Student: A tryptophan sits on a loop at one end of this site, with a stretch of aromatic-rich helices alongside. The target is a NusB/RsmB/TIM44 domain-containing protein from an Alphaproteobacteria bacterium.

Target sequence: MIDNIRHKSIRKKTASRIAAIQILYLHQFNDQPLFESISTYELHYKKFLLEKLDIKELDTNLLSDLLENFNKNTDAYDTIIEKNLSKDWKIGRLGKNELNILRLSIFELKFFKKFDKKTIINEYVSLFNNFCGEPDFANGFLNNVLKSE

Starting minibinder, 63 residues: MRRRELERELEELLEEMTEYFSDFLEDYRSGKATEETIYIFVYEAIFMLAELERILRRLERLQ

Computed backbone of the complex, before any changes:
């Protein structure tokens, strides 16, 4: 019973991070206000995501925290990203999902600081692999960011 | 990150997109599409375009 509760909670937060990535991509792809992308995603797509993930709900507080803080600190995130990219990677050549996932990881590791750092690294390595591939890059990047604290 | 592996990923994605679009077109023509399923299709298509963007940027990096 307790293990099932913990498993569902972890999946809720993962689903929130997936939704954040997808909403941010829609926001940028459609060049529309973030609030509009949130509203239409929640109305028309969120249920489908939850069905694909076989869960009943995501963590709405985490989703809100990720999205509300994303646009406020983009320059700060990008500065940290540029500092910690390996020489084979340049920020201007990152796709939207690559850039946004790295930005969200910076937010959680350096600004939000609500969850265990090893848990966040593992989450964002997995998310980067699922959306973008290159998990070794993501792991190296996130460990560099952690060391710069 | 080899070119051949990216070309395989591209081919697999194109096959997935073709199947998904064909299935939805059949639903649309047969009257099975609803406002809800149209929105889901559009979002899924957009997210598949994100995969194409990733592959394109990787291929550009190899040049």
């Amino acid at each position: 019973m307790i293990d099932n509760i913990r498993h569902k909670s972890i999946r809720k937060k993962t689903a929130s991070r997936i939704a954040a990535i997808q909403i941010l991509y829609l926001h940028q792809f459609n060049d529309q206000p973030l609030f509009e992308s949130i509203s239409t995603y929640e109305l028309h797509y969120k249920k489908f995501l939850l069905e694909k993930l076989d869960i009943k709900e995501l963590d709405t507080n985490l989703l809100s925290d990720l999205l509300e803080n994303f646009n406020k600190n983009t320059d700060a995130y990008d500065t940290i990203i540029e500092k910690n990219l390996s020489k084979d990677w340049k920020i201007g050549r990152l796709g939207k999902n690559e850039l946004n996932i790295l930005r969200l990881s910076i937010f959680e590791l350096k600004f939000f600081k609500k969850f265990d750092k090893k848990t966040i690294i593992n989450e964002y390595v997995s998310l980067f692999n699922n959306f973008c591939g290159e998990p070794d890059f993501a792991n190296g990047f996130l460990n560099n960011v952690l060391k710069s604290e | 990150m080899r070119r051949r592996e990216l070309e395989r990923e591209l081919e697999e994605l194109l096959e997935e997109m073709t199947e998904y679009f064909s299935d939805f077109l059949e639903d649309y023509r047969s009257g099975k599409a609803t406002e809800e399923t149209i929105y889901i299709f559009v979002y899924e298509a957009i997210f598949m375009l994100a995969e194409l963007e990733r592959i394109l940027r990787r291929l550009e990096r190899l040049q």

Tutor: That is the target's Trp89, and the binder lays its second helix across the site. Every structure and binding outcome we discuss is computed, not measured. Each variant is compared with the template, meaning the best design so far.

Student: How does I46M affect the predicted favourability of binding?

Tutor: It goes down sharply. The binder's Ile46 rests against target Tyr25, Leu26 and Phe29. Methionine keeps Leu26 and Phe29 but loses Tyr25, and salt bridges farther along the helix disappear. A branched, compact side chain probably fits this patch better than a long, flexible one.

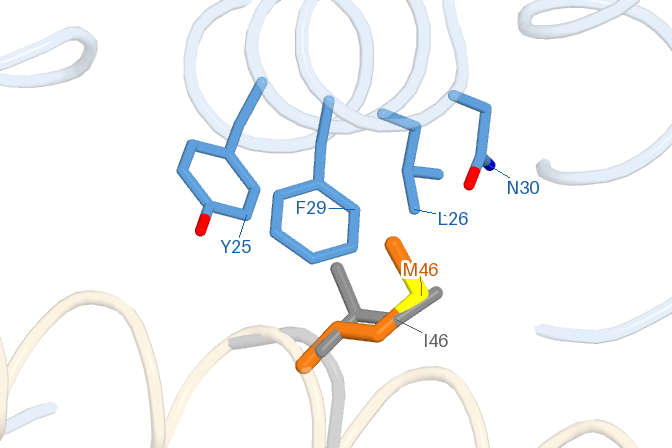
I46M beside target Tyr25, Leu26 and Phe29, with the old side chain gray, the new one orange and target residues blue. The close-ups each come from a single predicted structure, whose polar contacts are dashed; the description keeps to bonds found in a majority of the models.

Student: Does I40E help or harm predicted binding?

Tutor: It harms it greatly. Like isoleucine, glutamate lies against the target's Phe48, but it brings a negative charge close to target Glu51. Binder Tyr43 also loses its hydrogen bonds to target Thr40. Charge repulsion on a greasy surface is a likely cause.

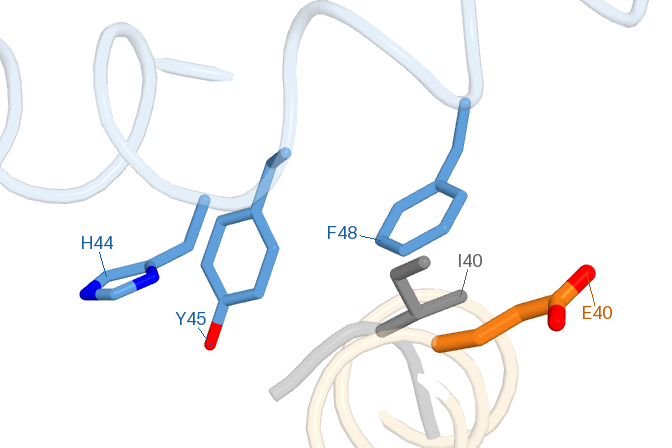
I40E with target His44, Tyr45 and Phe48.

Student: Is the F47L variant expected to hold onto the target as well as before?

Tutor: No, far less well. Binder Phe47 nestles among target Gln22, Leu26 and Tyr45, whereas leucine only grazes Gln22. Being hydrophobic seems insufficient without the ring's reach and broad face.

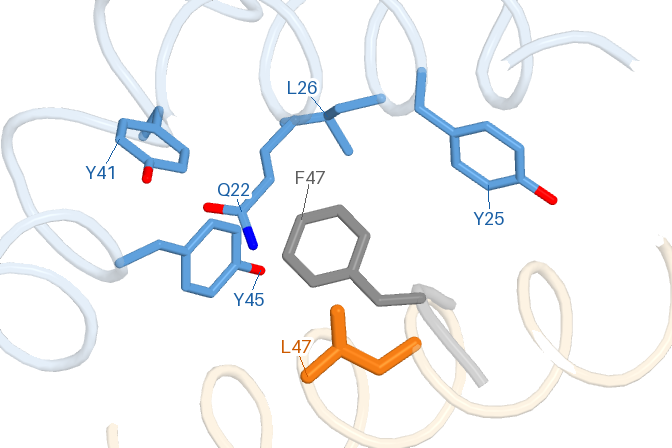
F47L with target Gln22, Leu26 and Tyr45.

Student: Is E53M a predicted upgrade?

Tutor: No, a large downgrade. Binder Glu53 forms a salt bridge with target Lys96, which neutral methionine cannot do. The variant has no reliable modelled placement, though, so blaming that lost pairing is tentative.

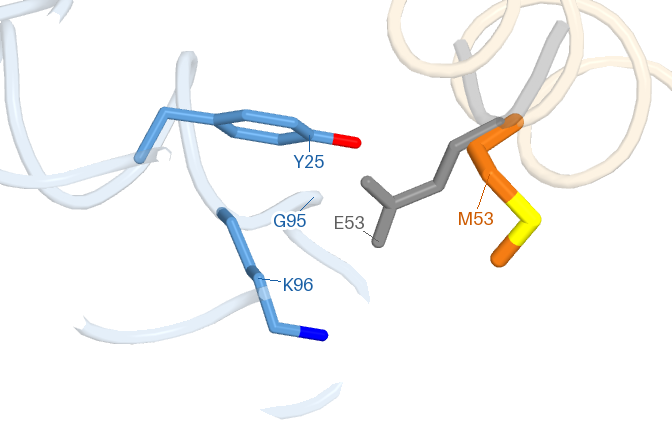
E53M with target Tyr25, Gly95 and Lys96.

Student: Does Y43Q gain or lose predicted affinity?

Tutor: It loses a great deal. Binder Tyr43 touches target Leu26, Thr40, Tyr41 and Tyr45, and hydrogen-bonds to both the side chain and backbone of Thr40. Glutamine presumably cannot combine a large packing surface with that polar reach, but how this variant would sit is uncertain.

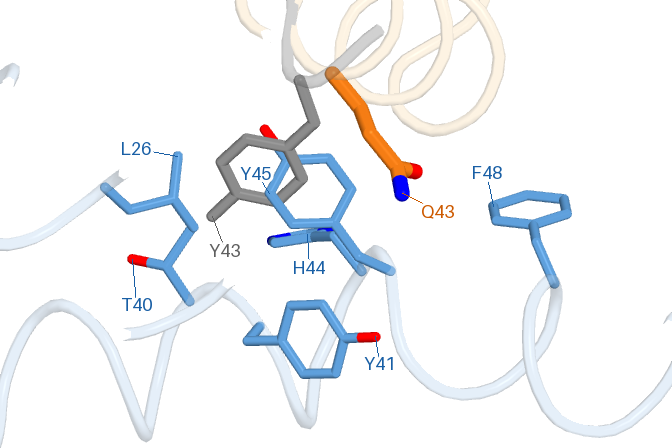
Y43Q with target Leu26, Thr40, Tyr41 and Tyr45.

Student: Claim: V42G and the template are predicted to bind about equally. True or false?

Tutor: True. Neither valine nor glycine keeps a stable contact with the target from here. Glycine can destabilise a helix, but no clear cost appears, and the template keeps Val42.

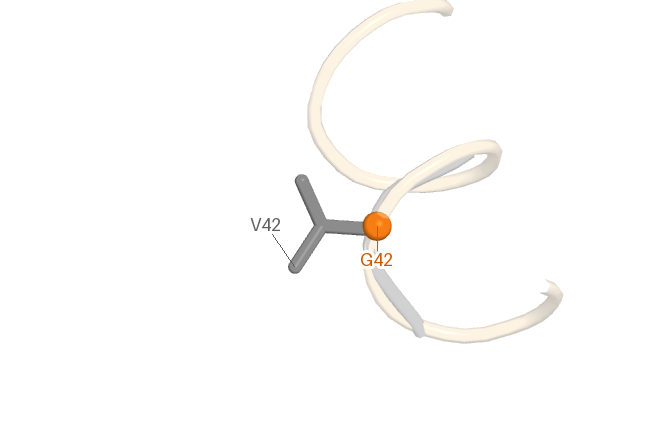
V42G, with no target residue close enough to draw.

Student: What does F47Q do to the computed favourability of binding?

Tutor: It falls steeply. Glutamine merely brushes target Gln22, giving up the ring's contacts with Leu26 and Tyr45, and binder Tyr43 lets go of target Thr40. New polar contacts elsewhere apparently cannot replace that packing.

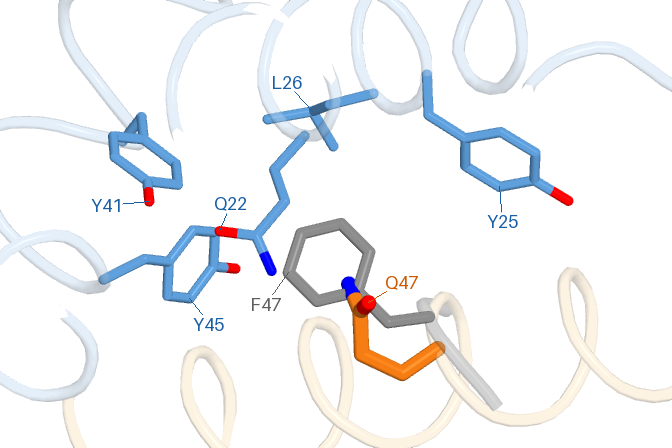
F47Q with target Gln22, Leu26 and Tyr45.

Student: Tell me plainly whether R58Q helps or harms in the predictions.

Tutor: It helps. Binder Arg58 leans on target Trp89, forms salt bridges with Glu98 and Glu134, and hydrogen-bonds to the backbone of Cys132. Glutamine instead hydrogen-bonds to Glu134 and the backbones of Cys132 and Gly133. Meanwhile, binder Arg61 takes over target Glu98 and bonds to the backbone of Arg93. The shorter amide may suit the loop while making room for that arginine. R58Q joins the template.

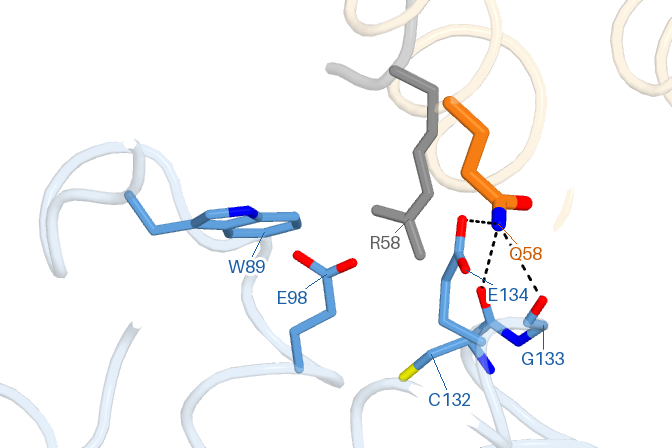
R58Q with target Trp89, Glu98, Cys132, Gly133 and Glu134.

Student: Does the modelled E60D variant hold on as well as this new template?

Tutor: Yes, about as well. Neither acid engages the target consistently, so shortening the side chain while keeping its charge seems to matter little. Glu60 stays.

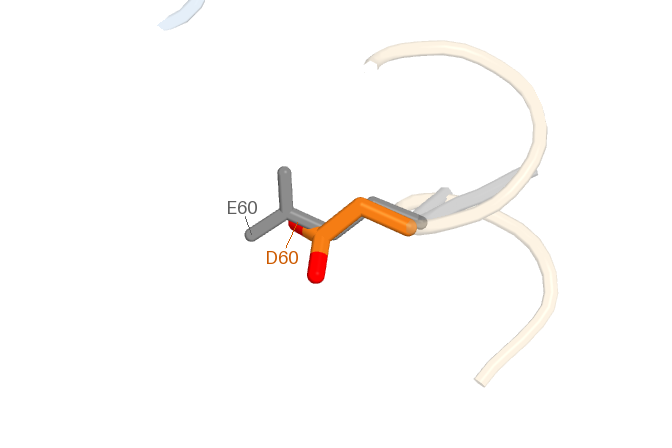
E60D, with no target residue near enough to show.

Student: Would F47D count as an upgrade in the predictions?

Tutor: No, a downgrade. Binder Phe47 now contacts target Gln22, Tyr25, Leu26 and Tyr45, and aspartate trades them all for the target's Met1. As with leucine and glutamine, the missing ring is the likely problem. The contacts don't explain why the drop is milder here.

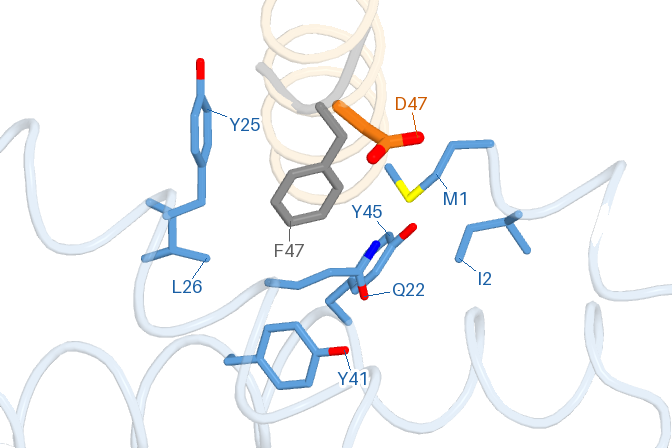
F47D with target Met1, Gln22, Tyr25, Leu26 and Tyr45.

Student: Is R61K expected to gain or lose affinity?

Tutor: It loses affinity. Lysine keeps the positive charge but only skims target Trp89, and drops the Glu98 salt bridge and the bond to Arg93's backbone. Arginine's flat guanidinium group can lie against a ring while donating hydrogen bonds, which may be why charge alone falls short.

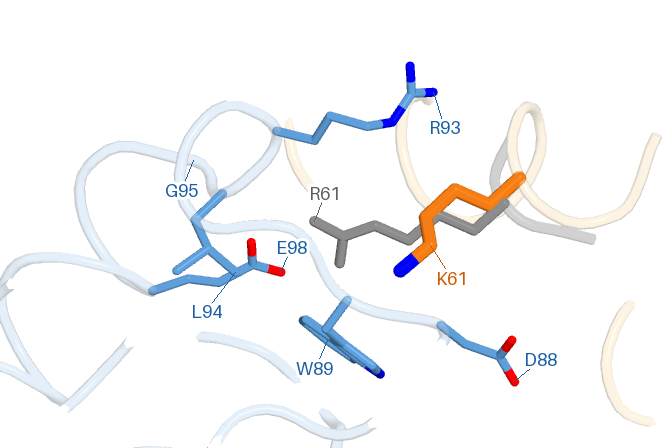
R61K with target Trp89, Arg93 and Glu98.

Student: True or false: E44L leaves predicted binding about the same?

Tutor: False; it is much worse. Binder Glu44 lies against target Tyr45 and Phe48, hydrogen-bonds to Tyr45 and forms a salt bridge with Lys52. Leucine retains only the packing with Tyr45. Despite its aromatic surroundings, this position appears to need a charged tip.

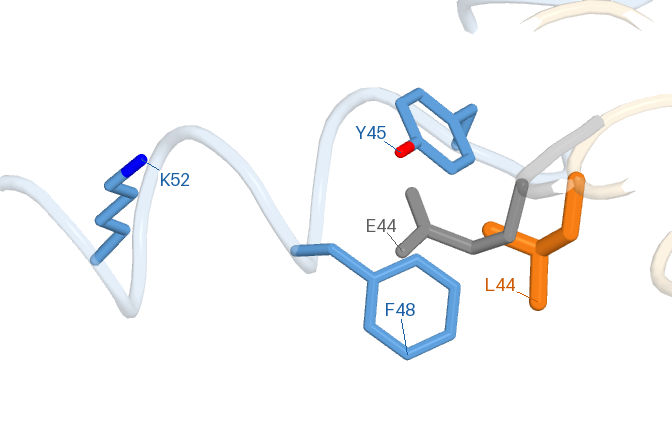
E44L with target Tyr45, Phe48 and Lys52.

Student: How does the predicted favourability of binding respond to R57S?

Tutor: It is essentially unaffected. Binder Arg57 touches target Gly95 and hydrogen-bonds to the backbone of Arg93, while serine scarcely reaches Arg93. New hydrogen bonds, from binder Arg54 to target Cys132 and binder Gln58 to target Glu98, may compensate. The template keeps Arg57.

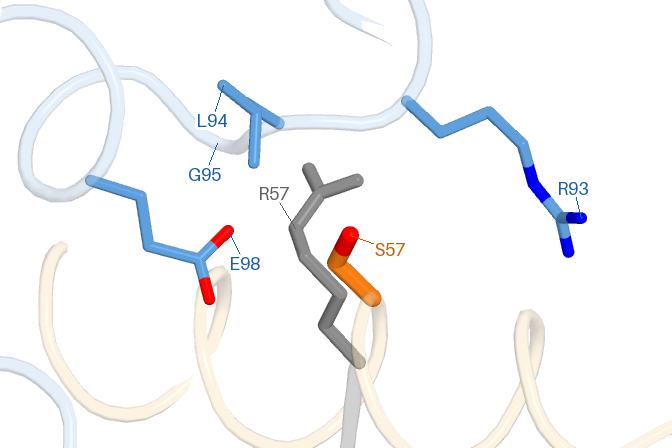
R57S with target Arg93, Leu94, Gly95 and Glu98.

Student: Is E36D predicted to help or harm?

Tutor: To help. Binder Glu36 has no lasting partner, but aspartate hydrogen-bonds to target His44. Binder Glu35 also settles against His44, and binder Tyr43 against target Tyr41. The shorter, less flexible side chain plausibly holds its carboxylate where the histidine can meet it. The template now carries R58Q+E36D.

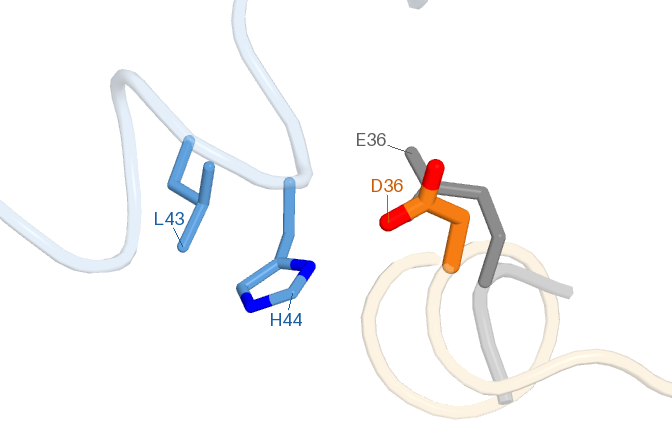
E36D with target Leu43 and His44.

Student: With I46F, does the modelled binder still hold on as well?

Tutor: No, much less well. Like methionine, phenylalanine keeps target Leu26 and Phe29 but loses Tyr25. Binder Asp36 also loses its bond to target His44, and binder Tyr43 leaves target Leu26. The extra bulk may shift the helix.

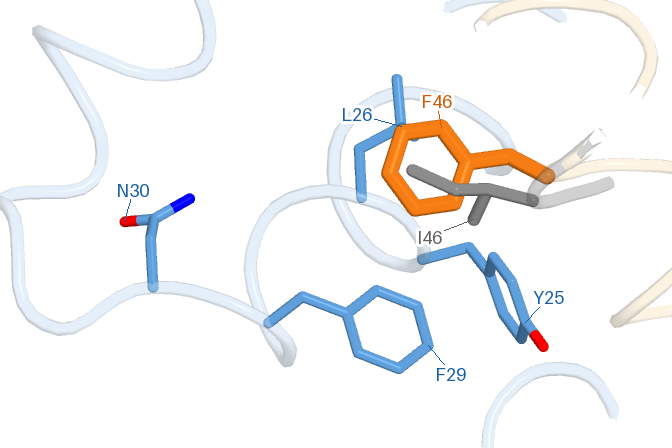
I46F with target Tyr25, Leu26 and Phe29.

Student: Do the predictions make L49E an upgrade?

Tutor: No, more of a sidegrade. Binder Leu49 has only a glancing contact with target Phe29, and glutamate hydrogen-bonds to target Tyr25 instead. This looks like an edge position that accepts either chemistry. Leu49 stays.

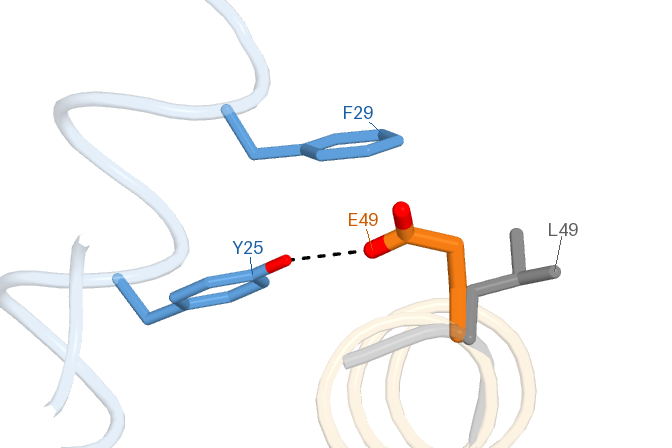
L49E with target Tyr25 and Phe29.

Student: Does computed affinity rise or fall with I46A?

Tutor: It falls. Alanine touches target Phe29 but cannot reach Tyr25 or Leu26. Every replacement for isoleucine here loses Tyr25, suggesting that its particular shape matters. Alanine's drop is less severe, perhaps because a gap is easier to tolerate than an ill-fitting side chain.

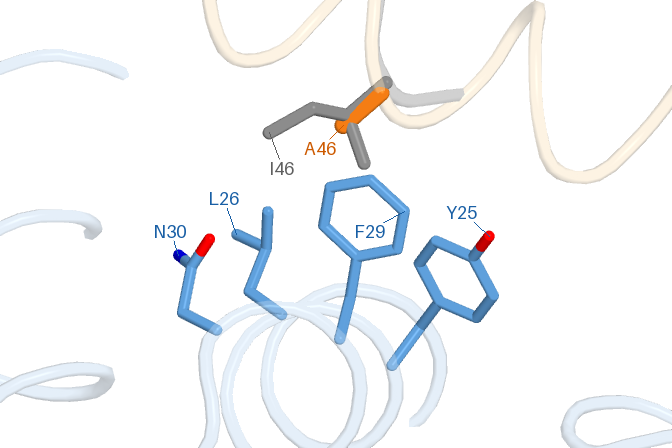
I46A with target Tyr25, Leu26 and Phe29.

Student: Claim: A50L is predicted to bind about as well as the template. True or false?

Tutor: False; it is far worse. Binder Ala50 sits against target Tyr25, and leucine keeps that contact while adding Asn97. The contacts alone don't explain the loss, but leucine may be too big for a spot where the helix approaches closely.

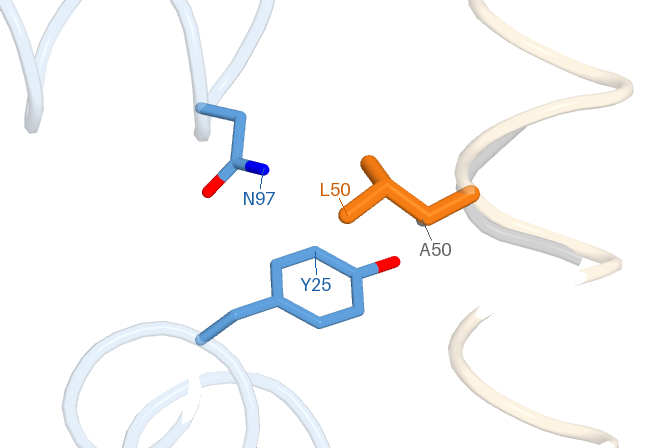
A50L with target Tyr25 and Asn97.

Student: Which design comes out best overall?

Tutor: The one carrying R58Q+E36D. It is predicted to bind far better than the start, with a confidently modelled interface.

Final sequence: MRRRELERELEELLEEMTEYFSDFLEDYRSGKATEDTIYIFVYEAIFMLAELERILRQLERLQ

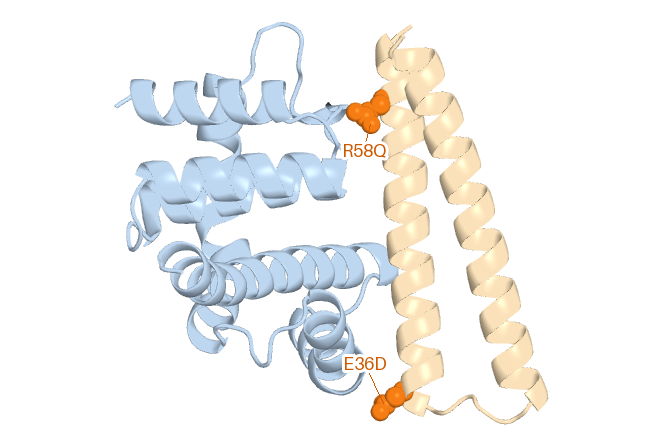
The final complex, with the target pale blue, the binder pale orange and the side chains that differ from the start as orange spheres.

Student: So what does this target want from a binder?

Tutor: The predictions favor a closely fitted hydrophobic centre. That means an aromatic ring at binder position 47 against target Gln22, Tyr25, Leu26 and Tyr45, and isoleucine at 46 across Tyr25, Leu26 and Phe29. Binder Tyr43 adds packing and a hydrogen bond to target Thr40, Ile40 covers target Phe48, and position 50 is best kept small.

Around that centre, they favor polar side chains of the appropriate length: binder Asp36 for target His44, Glu44 for target Tyr45 and Lys52, Gln58 for the loop at target Gly133 and Glu134, and Arg61 for target Trp89 and Glu98. Binder Glu53 seems worth keeping, though the reason is less certain. Positions 42, 49, 57 and 60 tolerate the mutations tried.

They disfavor removing the rings at binder positions 43 and 47, reshaping 46, enlarging 50, putting an acid at 40, making 44 or 53 hydrophobic, and substituting lysine for arginine at 61.